# A minibinder against the CRISPR-associated protein Csx16

The binder covered a surface of Csx16, a CRISPR-associated protein from Pseudomonadota, made largely of loops, with short stretches of strand and helix among them. All structures and binding effects described here were computed, not measured.

Target sequence, possibly a single domain: MGLRNDIEHGGYRKKLLPADAISEQLERFVSEFERAQPSEVAPPKPGAVWFVSRHPGAVEWARRQGIQVDRLVDHLEIDQVQESDVVIGTLPVHLAAAVSARGARFLNLSLDLPPDERGKELSTDDLERFGARLEEYRLERIGEHRPASI

Starting binder, 72 residues: MSREEMREIAKEAIRTYLKNNGLPLPKNMTAPDILAILYDLGKYDDKFGDLYELVSLTGDDDVVEEAYRELQ

Backbone model:
């Protein structure tokens, strides 16, 4: 009767994580991915940095800050946002909350604009002059309320 | 863009939203409501998205609330 057969299964460690199995896992992953998404683009990388802006001056500002932007878009499609992503821009409250709900970070592009600059397109230099900065928020939608109940 | 132009764009956005949804003008419409409309319509027409970004960057909620008051 093998008293220690289960414990002395060196194959147990080998089955879990042998060096050859690591290489095989990588090859299987690539093969299965290609079959599920034939000739398609690779899946989005986790932790992508999104910059959501229609404003050329804000895009240049981000470049000057050394922000490595992976996705530059005019409009955020929330279904493309993944956990651990970083979303930078100005979003309406419901989208900012949706970003947080997906486990991503939301960084608001904030500035202090004096009233006499209203209606003017802001240059990158204007953004710097007006204190452009990233402010991180985590937002949560609590519920939906009918106007009569408020 | 002048403040008058901003108000006209915001009013057009509100009218477009209400027409598309078959809704009357609400008695209460706040800046977040109007900004969400501008953002959604900005997908289809740049003037709405441009106004959205200007108002949200500058925190100038007053201009879109002024537009709502002009519709009342």
């Amino acid at each position: 009767m093998g008293l220690r057969n289960d414990i002395e299964h060196g194959g147990y460690r080998k089955k879990l994580l042998p060096a050859d199995a690591i290489s095989e896992q990588l090859e299987r992953f690539v093969s299965e991915f290609e079959r599920a998404q034939p000739s398609e683009v690779a899946p989005p990388k986790p932790g992508a940095v999104w910059f959501v802006s229609r404003h050329p001056g804000a895009v240049e500002w981000a470049r000057r800050q050394g922000i490595q932007v992976d996705r530059l878009v005019d409009h955020l499609e929330i279904d493309q946002v993944q956990e651990s992503d970083v979303v930078i821009g100005t979003l309406p409250v419901h989208l900012a909350a949706a970003v947080s709900a997906r486990g991503a970070r939301f960084l608001n592009l904030s500035l202090d604009l004096p009233p006499d600059e209203r209606g003017k397109e802001l240059s990158t230099d204007d953004l710097e002059r007006f204190g452009a900065r990233l402010e991180e928020y985590r937002l949560e939608r609590i519920g939906e309320h009918r106007p009569a109940s408020i | 863009m002048s403040r008058e132009e901003m108000r006209e764009i915001a009013k057009e956005a509100i009218r477009t939203y209400l027409k598309n949804n078959g809704l009357p003008l609400p008695k209460n419409m706040t800046a977040p409501d109007i900004l969400a409309i501008l953002y959604d319509l900005g997908k289809y027409d740049d003037k709405f998205g441009d106004l959205y970004e200007l108002v949200s960057l500058t925190g100038d909620d007053d201009v879109v609330e002024e537009a709502y008051r002009e519709l009342q």

The binder's second helix lay against target His75, Glu77, Pro92 and Leu95. Its third helix faced target Ser53 to His55, Thr90 to Pro92, and Leu109, Leu111 and Leu113, and the following loop reached target Arg118. Each candidate was made from, and compared with, the best design so far, called the template.

## Y39R and D40E

Compared with the template, Y39R with D40E produced far looser predicted binding. Binder Tyr39, in the second helix, had rested against target His75, Pro92 and Leu95 and hydrogen-bonded to the Leu76 backbone, while binder Asp40 only grazed His94. The candidate could not be placed reliably on the target, so its contacts were unknown.

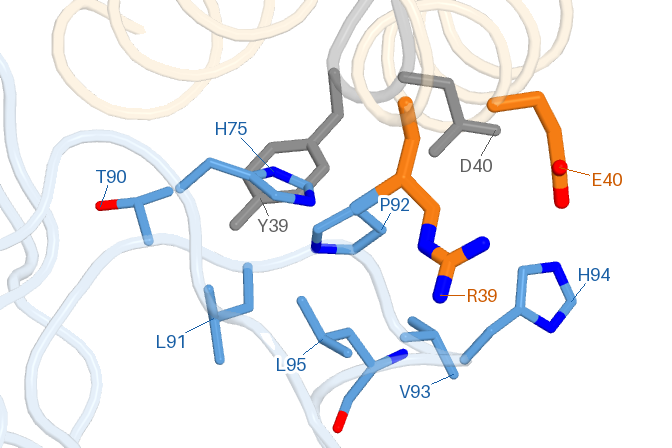
Y39R and D40E near target His75, Pro92, His94 and Leu95, with old side chains in gray, new ones in orange and target residues in blue. Throughout, dashed lines are the polar contacts of just the one model drawn; a bond that most other predictions lack is treated as absent in the text.

## Y39R and G42D

Adding Y39R and G42D was expected to make binding much weaker. Binder Gly42 had only brushed target Arg54, and again no dependable bound structure emerged. The shared Y39R was the likely culprit, since a charged chain suits a largely nonpolar patch less than a ring does, but it was never tried alone.

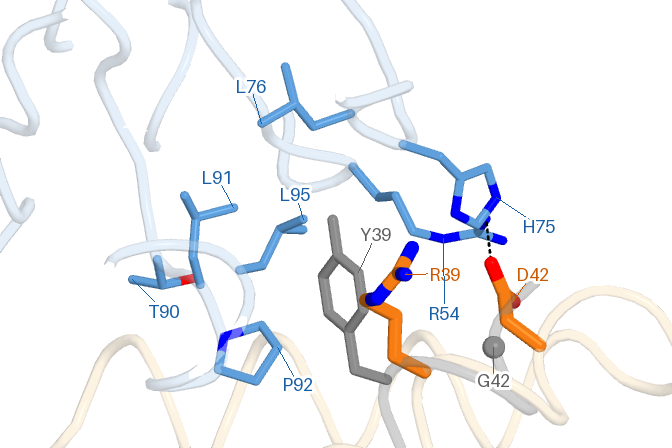
Y39R and G42D near target Arg54, His75, Pro92 and Leu95.

## E53N

The E53N variant lost predicted strength against the template. Binder Glu53, in the third helix, had lain along target Ser53, Arg54 and His55, hydrogen-bonding to Ser53 and the Arg54 backbone. Asparagine kept those bonds but no longer packed against Ser53 or His55, and the binder shifted. Glutamate's reach and charge therefore probably mattered too.

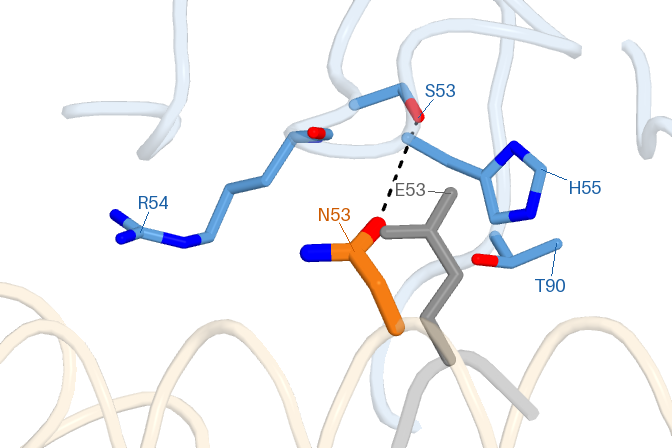
E53N beside target Ser53, Arg54 and His55.

## E53Y and L57Y

Together, E53Y and L57Y greatly hindered modelled binding. Binder Tyr53 traded glutamate's hydrogen bonds for one to the target Asp74 backbone and left His55. Binder Tyr57, also in the third helix, kept leucine's contacts with target His55, Leu109 and Leu111, touched Thr90 and bonded to Ser53. The new contacts apparently did not make up for the lost glutamate or the added bulk.

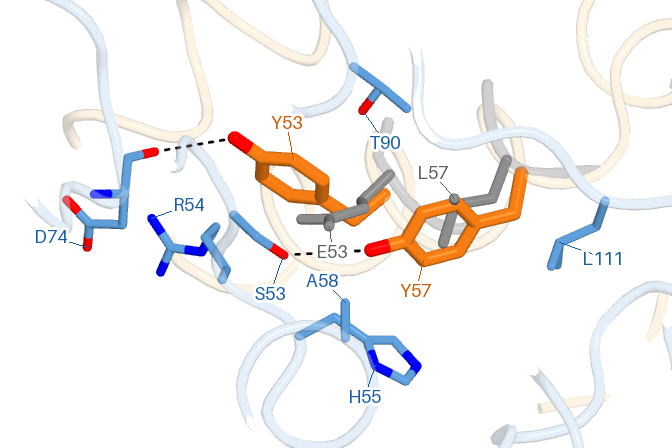
L57Y and E53Y among target Ser53, Arg54, His55, Asp74 and Leu111.

## R3W and E53L

R3W with E53L gave far looser computed binding than the template. In the first helix, binder Trp3 replaced a like-charge encounter with target Arg118 by packing against it. Binder Leu53, unable to hydrogen-bond through its side chain, touched only target His55, and the binder moved. The lost polar contacts were the likelier cause.

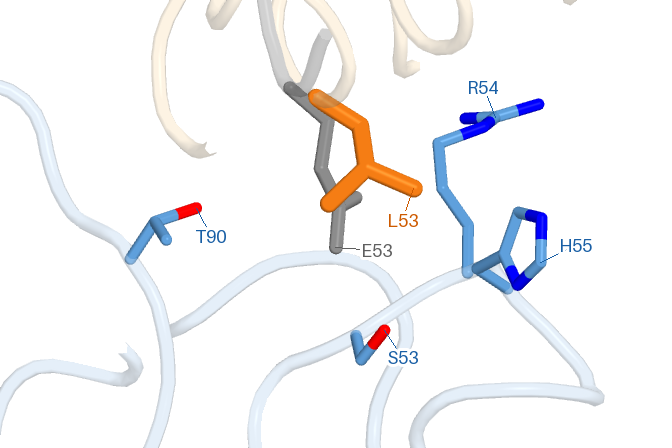
E53L beside target Ser53, Arg54 and His55.

## K43R and Y52W

Introducing K43R and Y52W was predicted to weaken binding sharply. Binder Arg43, in the second helix, kept lysine's salt bridge to target Glu77 and its contact with His75, to which it added a hydrogen bond. Binder Trp52, in the third helix, still covered target Thr90, Leu91 and Pro92 but lacked tyrosine's bonds to the backbone there. The larger ring may have fitted poorly, though the contacts did not clearly explain so large a loss.

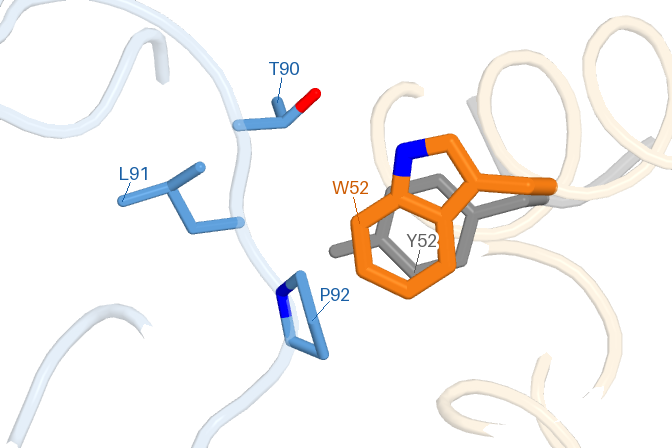
Y52W against target Thr90, Leu91 and Pro92.

## S56T and L57F

The modelled interaction lost a great deal of strength with S56T and L57F. Binder Ser56, in the third helix, had hydrogen-bonded to target Thr90, which threonine hardly reached. Binder Phe57 kept target His55 and Leu109 but exchanged Leu111 for Ala58 and Leu127. Either change could have disturbed a close fit.

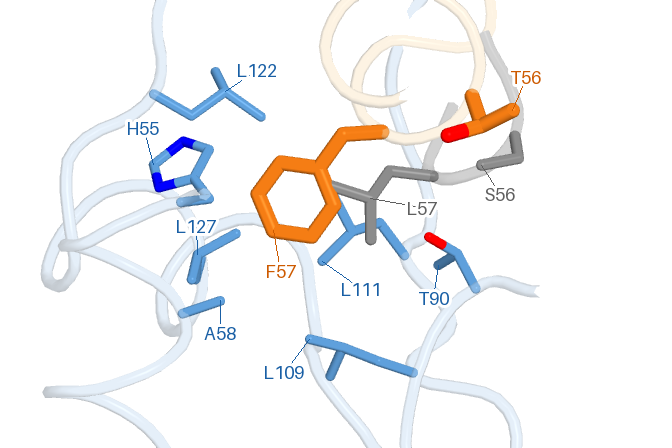
L57F and S56T among target His55, Thr90, Leu109, Leu111 and Leu127.

## S56K and L57M

For this binder, S56K with L57M badly hindered predicted binding. Binder Lys56 leaned on target Thr90 without the hydrogen bond, and binder Met57 touched only His55. Methionine is hydrophobic too, but branched leucine seemed better shaped to meet target Leu109 and Leu111.

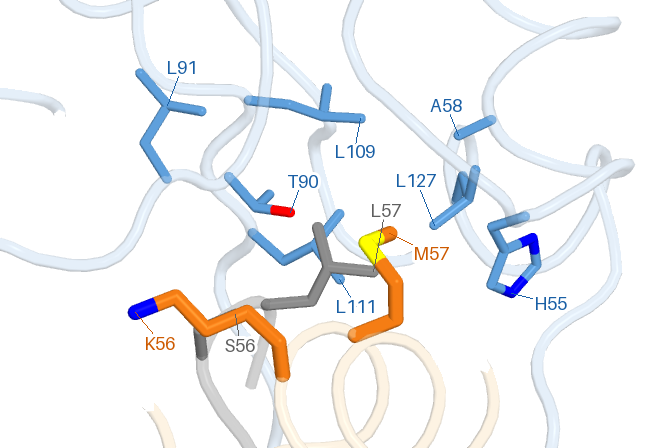
L57M and S56K near target His55, Thr90, Leu109 and Leu111.

## Y39F and E53K

Against the template, Y39F with E53K produced much looser modelled binding. Binder Phe39 kept the ring's contacts and added target Val52 and Leu91, but had no hydroxyl for the Leu76 backbone. Binder Lys53 lost glutamate's hydrogen bonds and put a positive charge beside target Arg54, and the binder shifted. The charge reversal was a plausible cause, though not isolated.

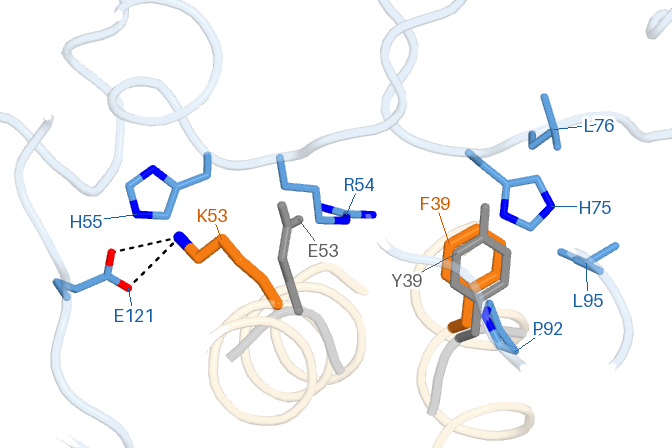
Y39F and E53K near target Arg54, His55, His75, Leu76 and Pro92.

## R3E and D60W

Adding R3E and D60W was expected to make little difference to binding. Binder Glu3 formed a salt bridge with target Arg118, while Trp60, in the binder's loop, gave up aspartate's bridge to that residue and packed against it and Leu113. As the binder shifted, its Leu57 gained a backbone hydrogen bond with target Leu111 and its Lys43 lost the bridge to Glu77. Gains and losses seemed to cancel, and the template stayed.

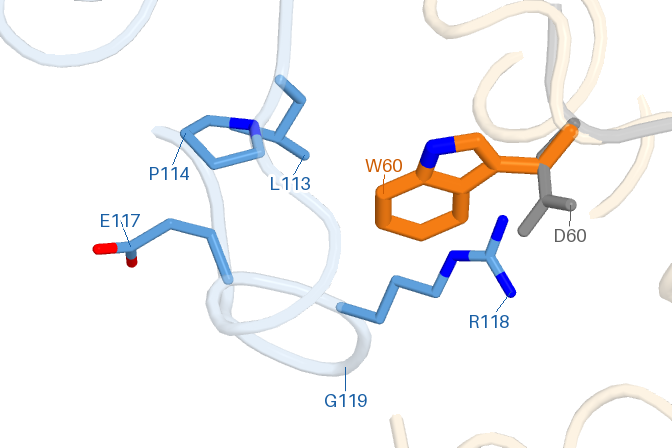
D60W near target Leu113 and Arg118, with the old binder laid onto the new pose.

## D46R

The D46R variant's computed interaction was weaker than the template's. Binder Asp46, in the third helix, had formed a salt bridge with target Arg54. Arginine put a like charge there instead, and the bridge from binder Asp50 to Arg54 also vanished, suggesting that this spot called for negative charge.

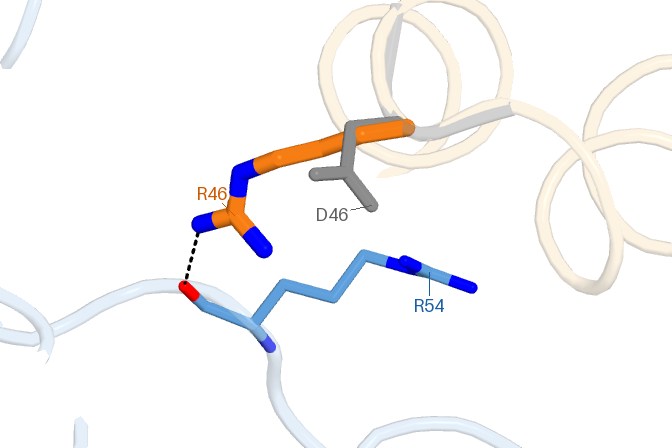
D46R beside target Arg54, with the old binder laid onto the new pose.

## A36E and Y52F

A36E with Y52F helped predicted binding. Binder Ala36, in the second helix, had scarcely touched target Pro92 and His94, whereas the longer glutamate packed against His94. Binder Phe52 kept its contacts with target Thr90, Leu91 and Pro92 without any hydrogen bonds, so the hydroxyl appeared dispensable. Neither change could be credited alone, and both entered the template.

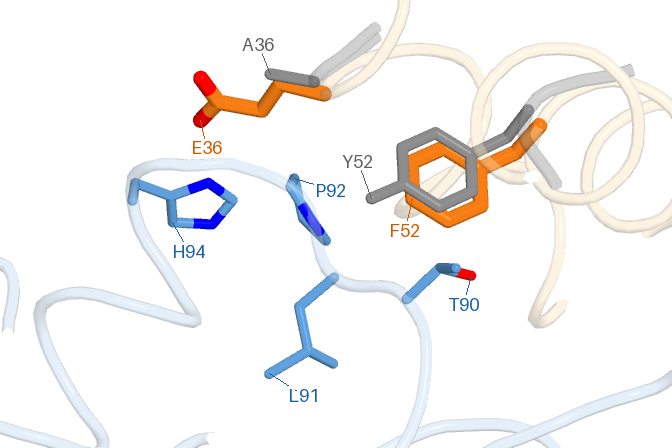
Y52F and A36E near target Thr90, Leu91, Pro92 and His94.

## K43R and E53P

K43R with E53P produced far looser predicted binding than the new template. Binder Arg43 again bridged to target Glu77 and bonded to His75. Binder Pro53 touched only His55, losing glutamate's hydrogen bonds, and may have strained its helix. Binder Ser56 regained a bond to target Thr90, but binder Gly42 lost its backbone bond to Arg54 and binder Leu54 left Gly119.

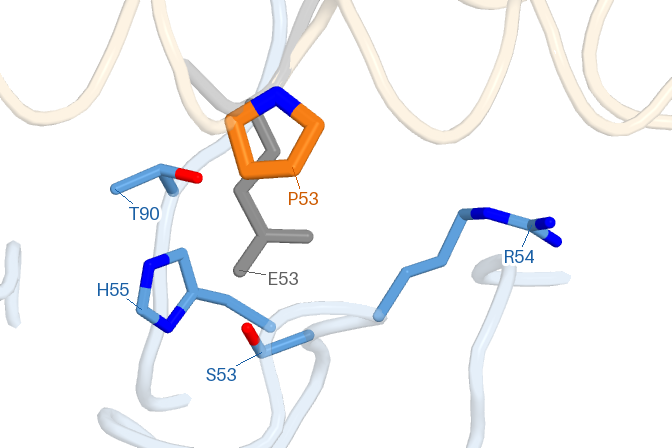
E53P beside target Ser53, Arg54 and His55.

## F52Y and G59Y

Adding F52Y and G59Y was expected to tighten binding. The restored binder Tyr52 bonded to the target Thr90 backbone and packed against Thr90 and Pro92, and binder Ser56 also bonded to Thr90. In the binder's loop, Gly59 had only skimmed target Arg118, whereas tyrosine lay against Leu111 and Leu113 and bonded to the Leu111 backbone. Covering those leucines plausibly contributed, although the changes were not separated. Both were carried forward.

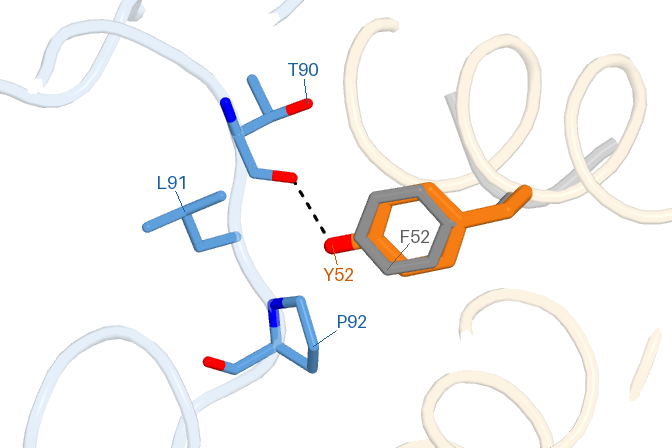
F52Y against target Thr90, Leu91 and Pro92.

## Y52R and Y59D

With Y52R and Y59D, the modelled interaction lost much of the template's strength. Binder Arg52 hydrogen-bonded to target Thr90 but no longer packed there or against Pro92. Binder Asp59 abandoned target Leu111 and Leu113 for a backbone bond to Arg118. Binder Ser56 also lost its bond to Thr90, and binder Asp46 came near the like charge of target Asp74. Polar contacts seemed a poor substitute for the rings' packing.

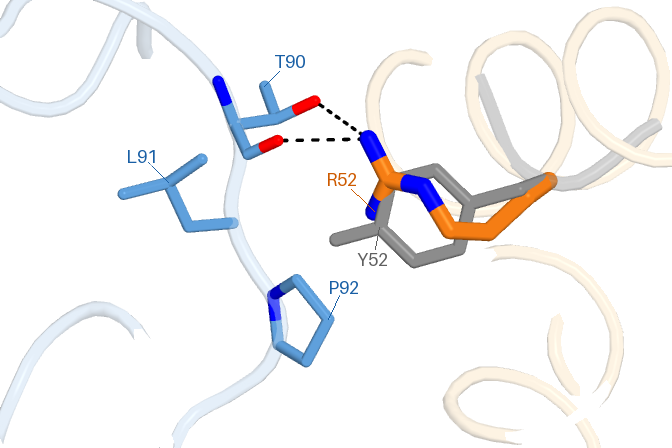
Y52R beside target Thr90, Leu91 and Pro92.

## D60F

D60F helped computed binding. In this template, binder Asp60 lay against target Arg118 and Gly119 without a salt bridge. Phenylalanine touched the same residues, and binder Met6 gained contact with Gly119. A flat ring probably covered the arginine and glycine better than a small charged group did. The change was kept.

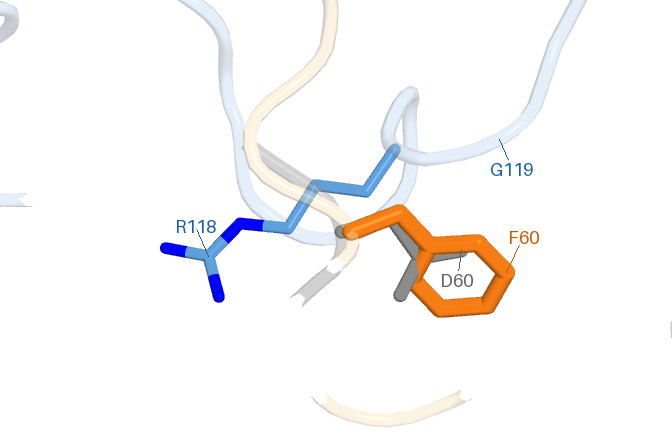
D60F against target Arg118 and Gly119.

## The resulting design

The best design carried A36E, G59Y and D60F, with position 52 back at tyrosine. It was predicted to bind far better than the starting binder, and its interface was modelled with confidence.

Final binder: MSREEMREIAKEAIRTYLKNNGLPLPKNMTAPDILEILYDLGKYDDKFGDLYELVSLTYFDDVVEEAYRELQ

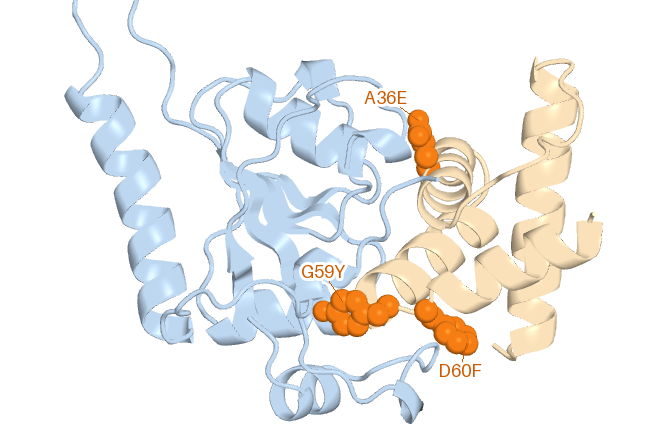
The final complex, with the target in pale blue, the binder in pale orange and side chains that differ from the start as orange spheres.

## What the target wants from a binder

The predictions favored acidic and polar binder residues around target Ser53 to His55: Asp46 and Asp50 for salt bridges to Arg54, and Glu53 for hydrogen bonds and packing. Every candidate that replaced Glu53 fell behind.

They also favored aromatic rings along the rest of the surface. Binder Tyr39 suited target His75, Pro92 and Leu95, and tyrosine or phenylalanine at 52 suited Thr90 to Pro92. Binder Tyr59 covered target Leu111 and Leu113, and binder Phe60 covered Arg118 and Gly119. The best design also had a small hydroxyl at 56 for target Thr90, leucine at 57 for Leu109 and Leu111, lysine at 43 for Glu77 and glutamate at 36 for His94.

The predictions argued against positive charge near target Arg54. On the weaker evidence of paired changes, they also disfavored charged residues at binder positions 39, 52 and 59, tryptophan at 52, and larger side chains at 56 or 57.